Substitutions in a nanobody against a Bacillaceae thioredoxin family protein

The starting design was a nanobody (VHH) that sat against helices, a strand and a loop of its target, a thioredoxin family protein from Bacillaceae, mainly through CDR2 and CDR3.

Target: MKQQLSYLILTSFLLTSGCWATEAVTNYPFENEEEQIITVLFSNNHTIQNESSFYDALLEFQQLYPDYDLPLTIVYEDERDIIQYFEITEFPTLLVIDGQTVELRIEGHHGKEDILNKLNSIVPQQM

Starting design: QVQLQESGGGLVQAGGSLRLSCAASGGTISNYDFGWFRQAPGKEREFVAASLAKIDFTYYADSVRGRFTISRDNAKNTVYLEMNSLKPEDTAVYYCAALHAGGPFSFRPSAYDFWGQGTQVTVSS

This is the structural model for those sequences.
Amino acid sequence: MKQQLSYLILTSFLLTSGCWATEAVTNYPFENEEEQIITVLFSNNHTIQNESSFYDALLEFQQLYPDYDLPLTIVYEDERDIIQYFEITEFPTLLVIDGQTVELRIEGHHGKEDILNKLNSIVPQQM
Amino acid sequence: QVQLQESGGGLVQAGGSLRLSCAASGGTISNYDFGWFRQAPGKEREFVAASLAKIDFTYYADSVRGRFTISRDNAKNTVYLEMNSLKPEDTAVYYCAALHAGGPFSFRPSAYDFWGQGTQVTVSS
């Protein structure tokens, strides 16, 4: 029978890789109801004034759709577990979440009209 | 629970200034997000300005941006709305409203748990 080689190399590689792996958050972090839609704005506090286009778009959206409630939760950059769960890599980032499914993701700086157009796309419309 | 009382309304000529006060009792303003709303006759209550407690952020409706300033005085447990360059279309009853900080923020009046009684602002042409 032929002996197999190099198990020490594979074992060492797996151990070092395991030591450096980033642990992902596996639990959905919000307490919204299964059929509830929520809006989450990820903010780093230092760019809050640069986020005004998101607030302007959300305000106009709520005026256009008075029966369509989108409560806004603001998540700050120190909420690292939530940031990791949603894989947030830039600020600001806006998510619209239906139940536990991300329906809309807007990453980085955007103009108000662009954000509003994206928000309008999630309003229940039959094709 | 926090109770809110507005004051400082009145009659002012166009181009004039007023400062509204929202005195809080039964709670500390640093624990609340604040909004100012206004309601003109025959119109729905509309958002004017907000101050968030956890981040040093203020936001203004476009119609008042650059003319109105929301601020806080923690020592007096009071929130202010400074209104400059007033126009006849600013005529309304102004309401101070609050909700616990750290929860959802909203521009909708229905999201706010605590309300003042309102103060009348009348801007003559």

Numbering is sequential along each chain, with no antibody scheme. In the binder's CDR2, I55 lay against target Y76, F57 against target I48 and Y55, and Y59 hydrogen-bonded to target D56. In CDR3, P104 touched target P71, F105 made a backbone hydrogen bond with target L72, F107 covered target Y55, L58 and L59, and R108 formed a salt bridge with target D69. From the framework, F47 met target L59 and R65 paired with target D56. All structures, and every gain, loss or retention of binding, were computed rather than measured.

1. T28S left predicted affinity about the same, and the starting design remained the incumbent. Neither threonine nor serine at this CDR1 position made lasting contact with the target, so the missing methyl group probably had little to affect.

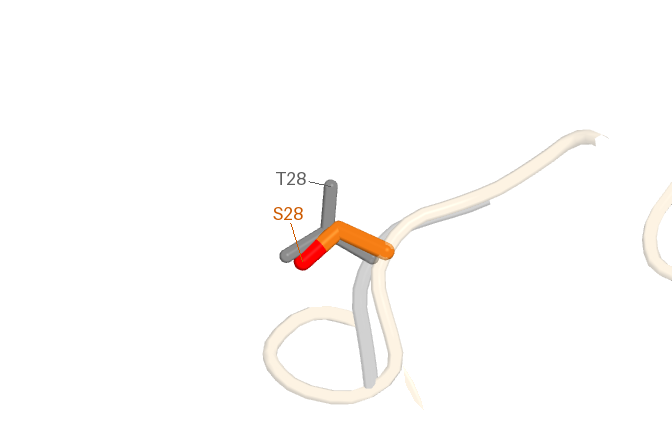
T28S, with no target residue near enough to draw; close-ups show the old side chain in gray, the new in orange and target residues in blue. Each close-up shows one of several predicted models, with close polar atoms joined by dashes; the text goes by what most predictions agree on, which may be fewer bonds.

2. I55F+Y59K made the design far less likely to bind, by the model. Binder I55 had touched target Y76, while binder Y59 had rested on target Y55, D56 and L59 and hydrogen-bonded to the backbone and side chain of that aspartate. The variant could not be placed reliably on the target, and the harm could not be divided between these CDR2 substitutions.

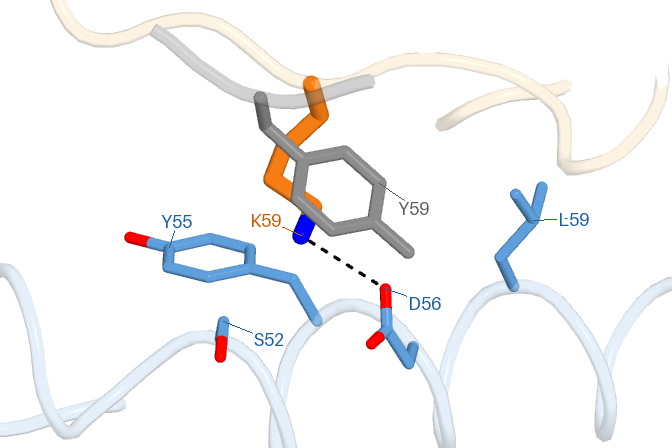
Y59K with target S52, Y55, D56 and L59.

3. F107S+R108F gave a far poorer predicted binder. Serine removed the CDR3 ring that had covered target Y55, L58 and L59, and phenylalanine removed the charge that had paired with target D69. No dependable pose emerged, and either loss might have been responsible.

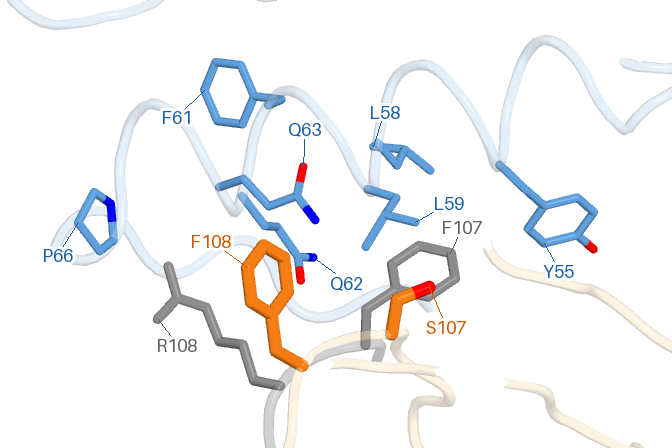
F107S+R108F laid onto the earlier pose, with target residues including Y55, L58, L59, Q62 and P66.

4. With R108W, predicted affinity was lower. The CDR3 arginine had hydrogen-bonded to the backbone of target Y65 and P66, besides pairing with target D69. Tryptophan only packed against target F61, Q62, D69 and L70, which suggested that bulk could not replace polar bonds to this acidic loop.

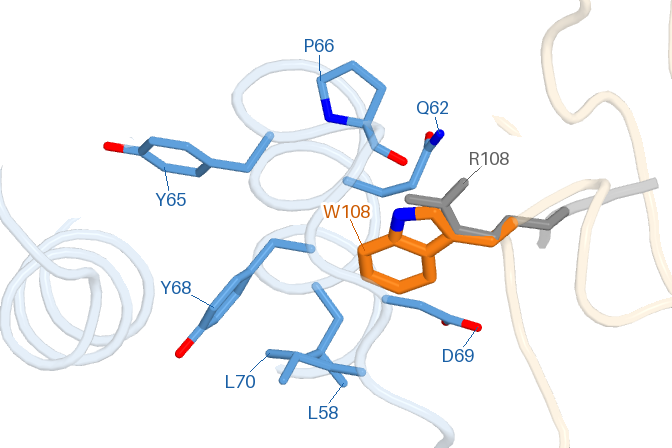
R108W with target Q62, Y65, P66, D69 and L70.

5. I55L+P104F was about as likely to bind as the incumbent, by the model, and was not kept. The CDR2 leucine touched target Y76 as isoleucine had. In CDR3, phenylalanine extended the proline's contact with target P71 to target I38, L72 and T73. The wider footprint brought no net benefit, although the substitutions could have offset each other.

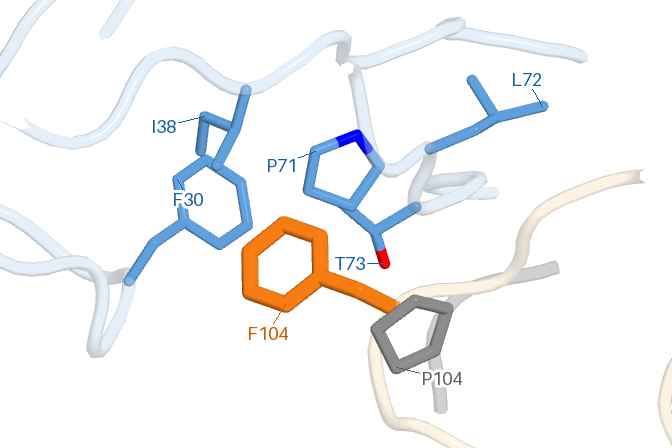
P104F with target F30, I38, P71, L72 and T73.

6. G103E produced a better predicted binder, which became the incumbent. Neither glycine nor glutamate at this CDR3 position contacted the target steadily. Elsewhere, binder K54 gained a salt bridge with target E79 and binder F105 settled against target Y55 and L72, while binder F47 left target L59. Replacing a flexible glycine may have favored a useful loop shape, but no direct contact explained the gain.

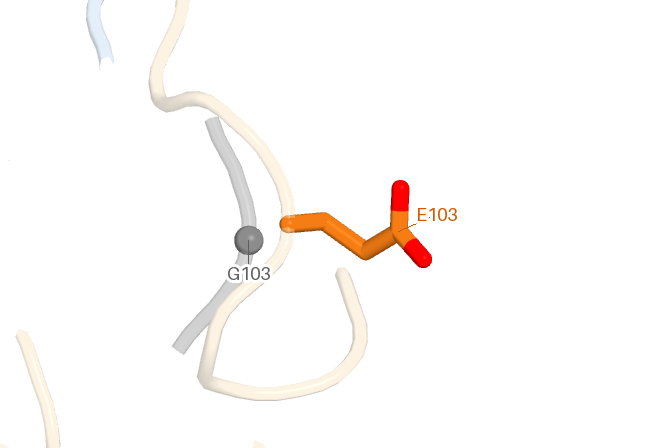
G103E, with no target residue close enough to be drawn.

7. The N31D+F57L design was predicted to bind more weakly. Binder position 31, in CDR1, had no stable target contact before or after. The CDR2 leucine still reached target I48 and Y55, and binder F47 regained target L59, but binder F105 lost target Y55. A ring may have filled the space at binder position 57 better, though an effect of the new aspartate could not be excluded.

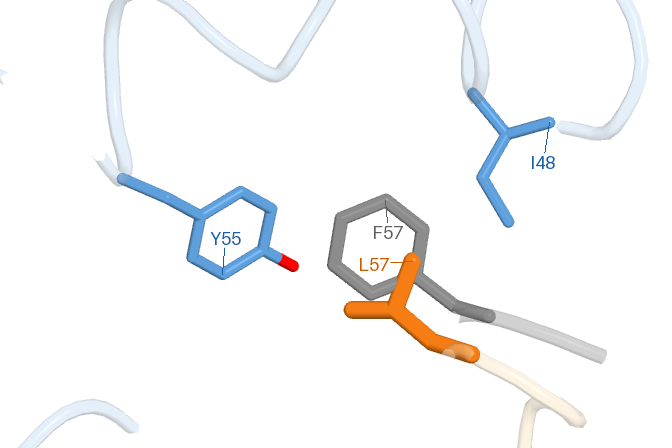
F57L with target I48 and Y55.

8. F57Y+H100S raised predicted affinity, and both substitutions joined G103E in the incumbent. The CDR2 tyrosine kept the phenylalanine's packing against target I48 and Y55, and binder F47 returned to target L59. Binder position 100, in CDR3, made no persistent contact as either residue. No hydrogen bond to the target appeared for the added tyrosine hydroxyl, so the source of the improvement remained uncertain.

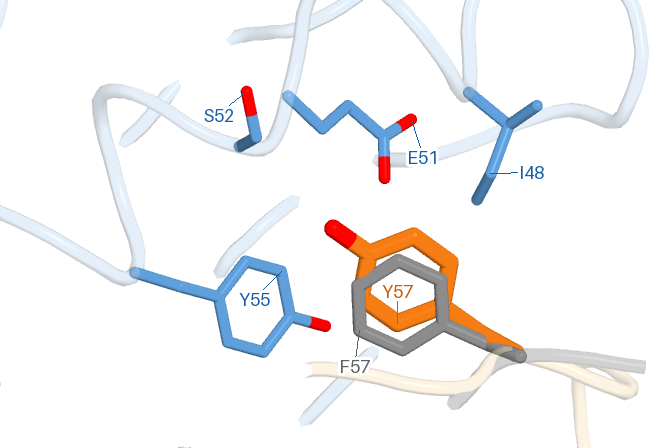
F57Y with target I48, E51, S52 and Y55.

9. Y59E+F107K was far less likely to bind, by the model, which found no trustworthy placement for it. Both original rings had rested on the helix carrying target Y55. In the old pose, glutamate would have faced the like charge of target D56, and lysine the nonpolar target L58 and L59. Either mismatch was a plausible cause.

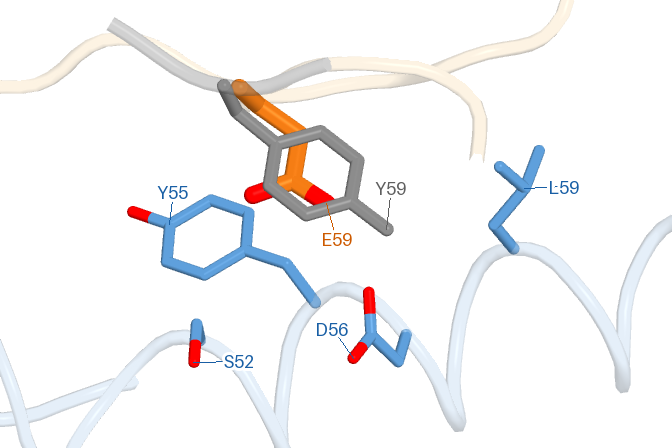
Y59E laid onto the earlier pose, with target S52, Y55, D56 and L59.

10. F107L yielded a poorer predicted binder. Where phenylalanine had covered target Y55, L58 and L59, leucine touched target L59, Q62 and Q63, and its backbone hydrogen-bonded to target Q62. The nanobody shifted, making new CDR2 contacts but separating binder Y57 from target I48, binder I55 from target I74 and binder F47 from target L59. Hydrophobic character alone was apparently not enough to hold the original arrangement.

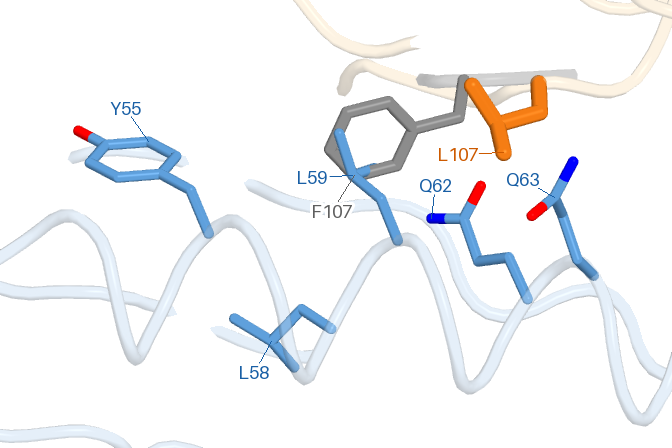
F107L with target Y55, L58, L59, Q62 and Q63.

11. After Y59R, predicted affinity was much lower. Arginine still lay against target Y55 and D56, but a salt bridge replaced the tyrosine's hydrogen bonds to that aspartate's side chain and backbone. Binder F105 also lost target Y55. Complementary charge seemed a poor exchange for a rigid ring with a well-placed hydroxyl, perhaps because arginine is costly to immobilize and strip of water.

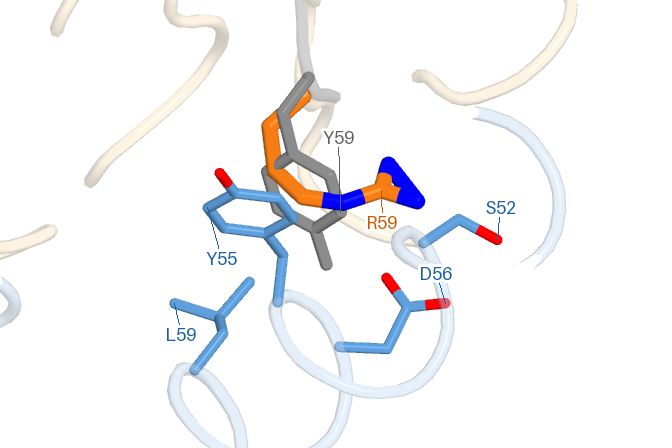
Y59R with target S52, Y55, D56 and L59.

12. Y57F+E103G was predicted to bind far more weakly. Phenylalanine kept target I48 and Y55 and added target I74, while binder position 103 still lacked a steady partner. Packing was lost between binder Y59 and target D56, and between binder F105 and target Y55. These reversions left only H100S, so that substitution alone could not sustain the earlier gains. Binder Y57, E103 or both evidently mattered.

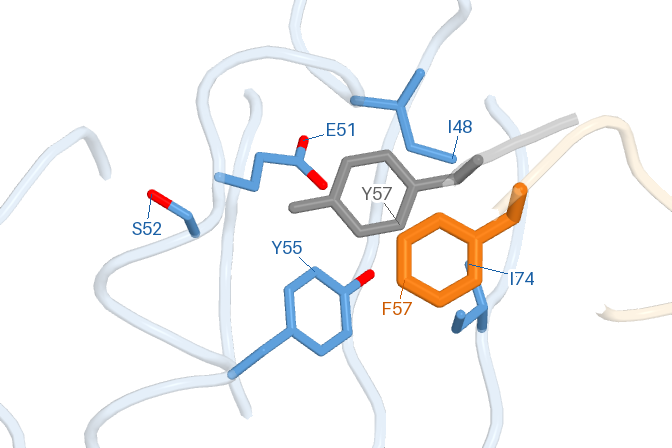
Y57F with target I48, E51, S52, Y55 and I74.

13. F107W made a much poorer predicted binder. Tryptophan retained target Y55, L58 and L59 and also reached target L72. Around it, however, binder F47 lost target L59, binder F105 lost target Y55, and the backbone of binder R108 lost a hydrogen bond to target Q62. Binder Y59 gained a bond to the backbone of target Y55, but binder D62 approached the like-charged target D56. The larger ring probably fitted at its neighbors' expense.

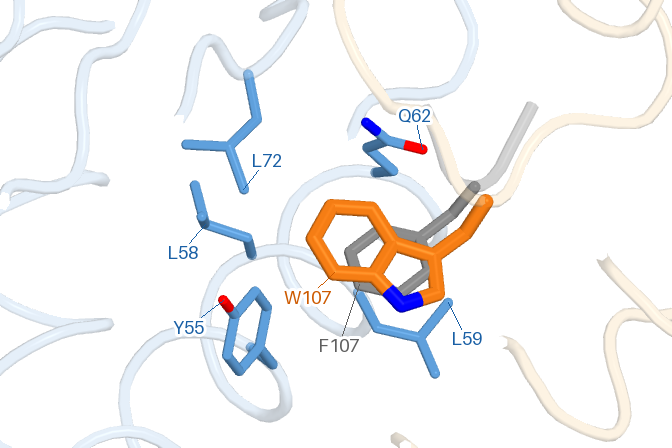
F107W with target Y55, L58, L59, Q62 and L72.

14. L52I+G102S was predicted to bind more tightly and became the incumbent. In CDR2, leucine had only grazed target Y55 and I74, whereas isoleucine packed against both. Binder position 102, in CDR3, had no lasting contact either way, and binder R108 now hydrogen-bonded to target Q62 through its side chain instead of its backbone. A closer fit from isoleucine's different branching was a reasonable explanation, but neither substitution was tested alone.

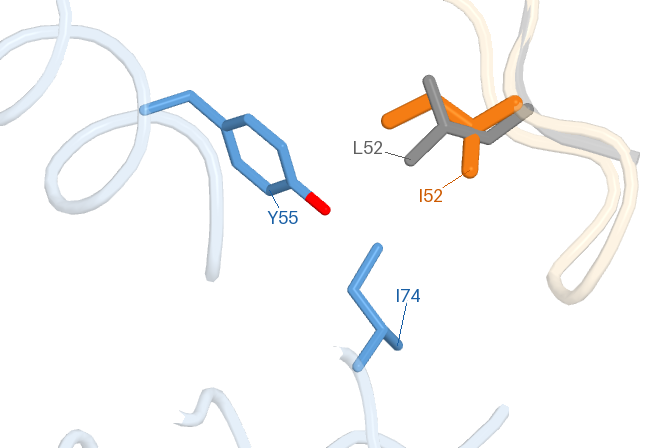
L52I with target Y55 and I74.

15. P104V lowered predicted affinity sharply. Valine kept the proline's contacts with target P71 and L72 and added target T73, but binder F105 stopped packing against target L72, and binder K54 lost its salt bridge with target E79. Phenylalanine had been tolerated here in design 5, on a different background, so proline was not always required. Valine's branching near the backbone may have disturbed this version of CDR3.

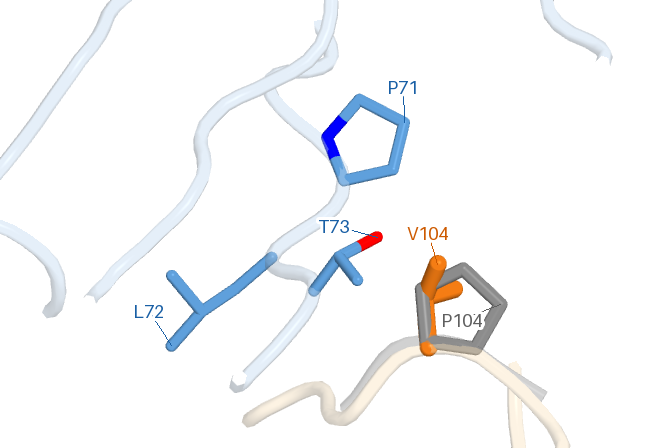
P104V with target P71, L72 and T73.

16. By the model, Y59F+R108E was much less likely to bind. Phenylalanine kept target Y55 but, lacking a hydroxyl, lost the hydrogen bonds to target D56. Glutamate still bonded to target Q62 but gave up the backbone of target P66 and the salt bridge with target D69, which it would tend to repel. Binder F105 also left target Y55. Both substitutions removed polar interactions, and their shares of the loss were unresolved.

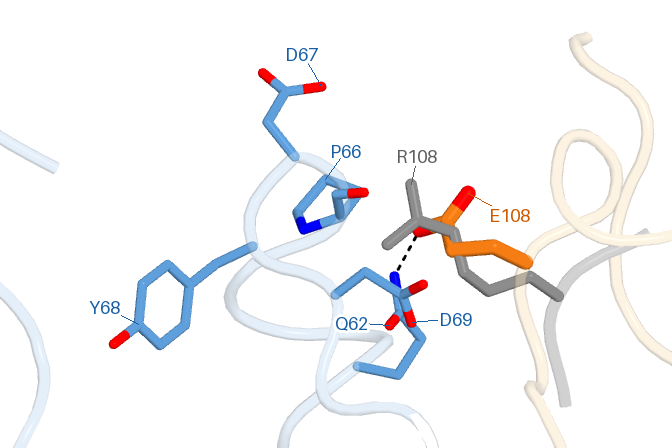
R108E with target Q62, P66, D67, Y68 and D69.

17. Y59R, now made on the incumbent from design 14, gave a far poorer predicted binder. As before, a salt bridge replaced the hydrogen bonds to target D56, and binder F105 lost target Y55. Binder R108 also traded its hydrogen bond with target Q62 for one with the backbone of target Y65. The preference for tyrosine over arginine thus held in both backgrounds.

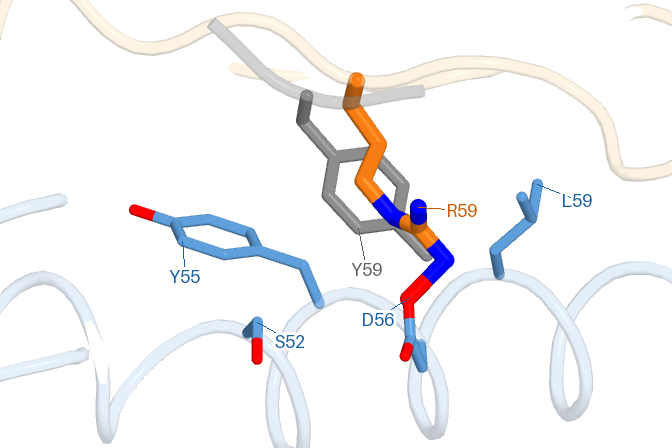
Y59R beside target S52, Y55, D56 and L59.

18. With P104Y+F107L, predicted affinity was far lower. Tyrosine touched target D69 and P71 where proline had touched target P71 and L72, and leucine left target Y55 and L58 for target Q62 and Q63 while keeping target L59. The nanobody moved, parting binder I52 from target Y55 and I74 and bringing binder Y57 to target D56 and L59. The resemblance to design 10 implicated F107L in the movement, although P104Y may have added to the loss.

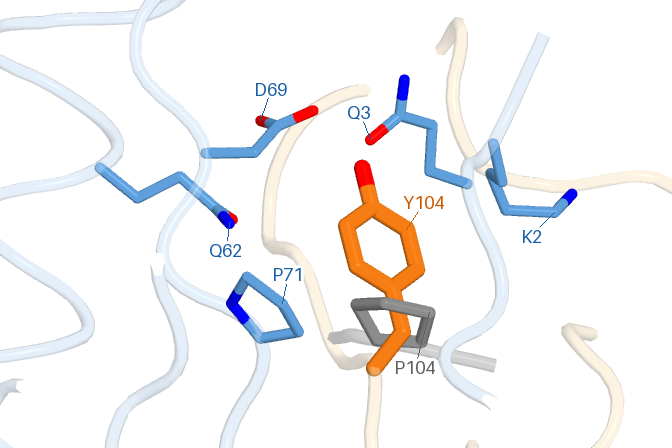
P104Y, with the old binder laid onto the new pose, near target K2, Q3, Q62, D69 and P71.

The best overall was design 14, carrying L52I+F57Y+H100S+G102S+G103E. It was a far better predicted binder than the starting design, and its interface was modelled with confidence.

Final design: QVQLQESGGGLVQAGGSLRLSCAASGGTISNYDFGWFRQAPGKEREFVAASIAKIDYTYYADSVRGRFTISRDNAKNTVYLEMNSLKPEDTAVYYCAALSASEPFSFRPSAYDFWGQGTQVTVSS

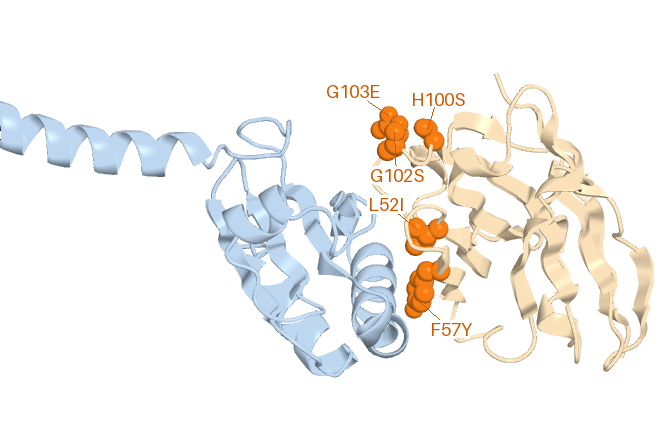
The final complex, with the target pale blue, the binder pale orange and side chains that differ from the start as orange spheres.

The predictions favored a binder that surrounded target Y55 with closely fitted side chains: I52, Y57, Y59, F105 and F107. The clearest preferences were for phenylalanine at binder position 107, against target L58 and L59; tyrosine at binder position 59, hydrogen-bonded to target D56; and arginine at binder position 108, engaging target Q62, P66 and D69. Binder K54, I55, P104 and F105 lined the target from P71 to Y76, with further support from framework F47 and R65. The binder's I52, Y57, S100 and S102 were favored only as members of pairs, whereas E103 helped on its own without a steady target contact.

The predictions argued against leucine or tryptophan at binder position 107, a charged residue at 59, loss of the positive charge at 108, and valine at 104. They favored preserving the existing rings and polar bonds over adding a contact or salt bridge that displaced them.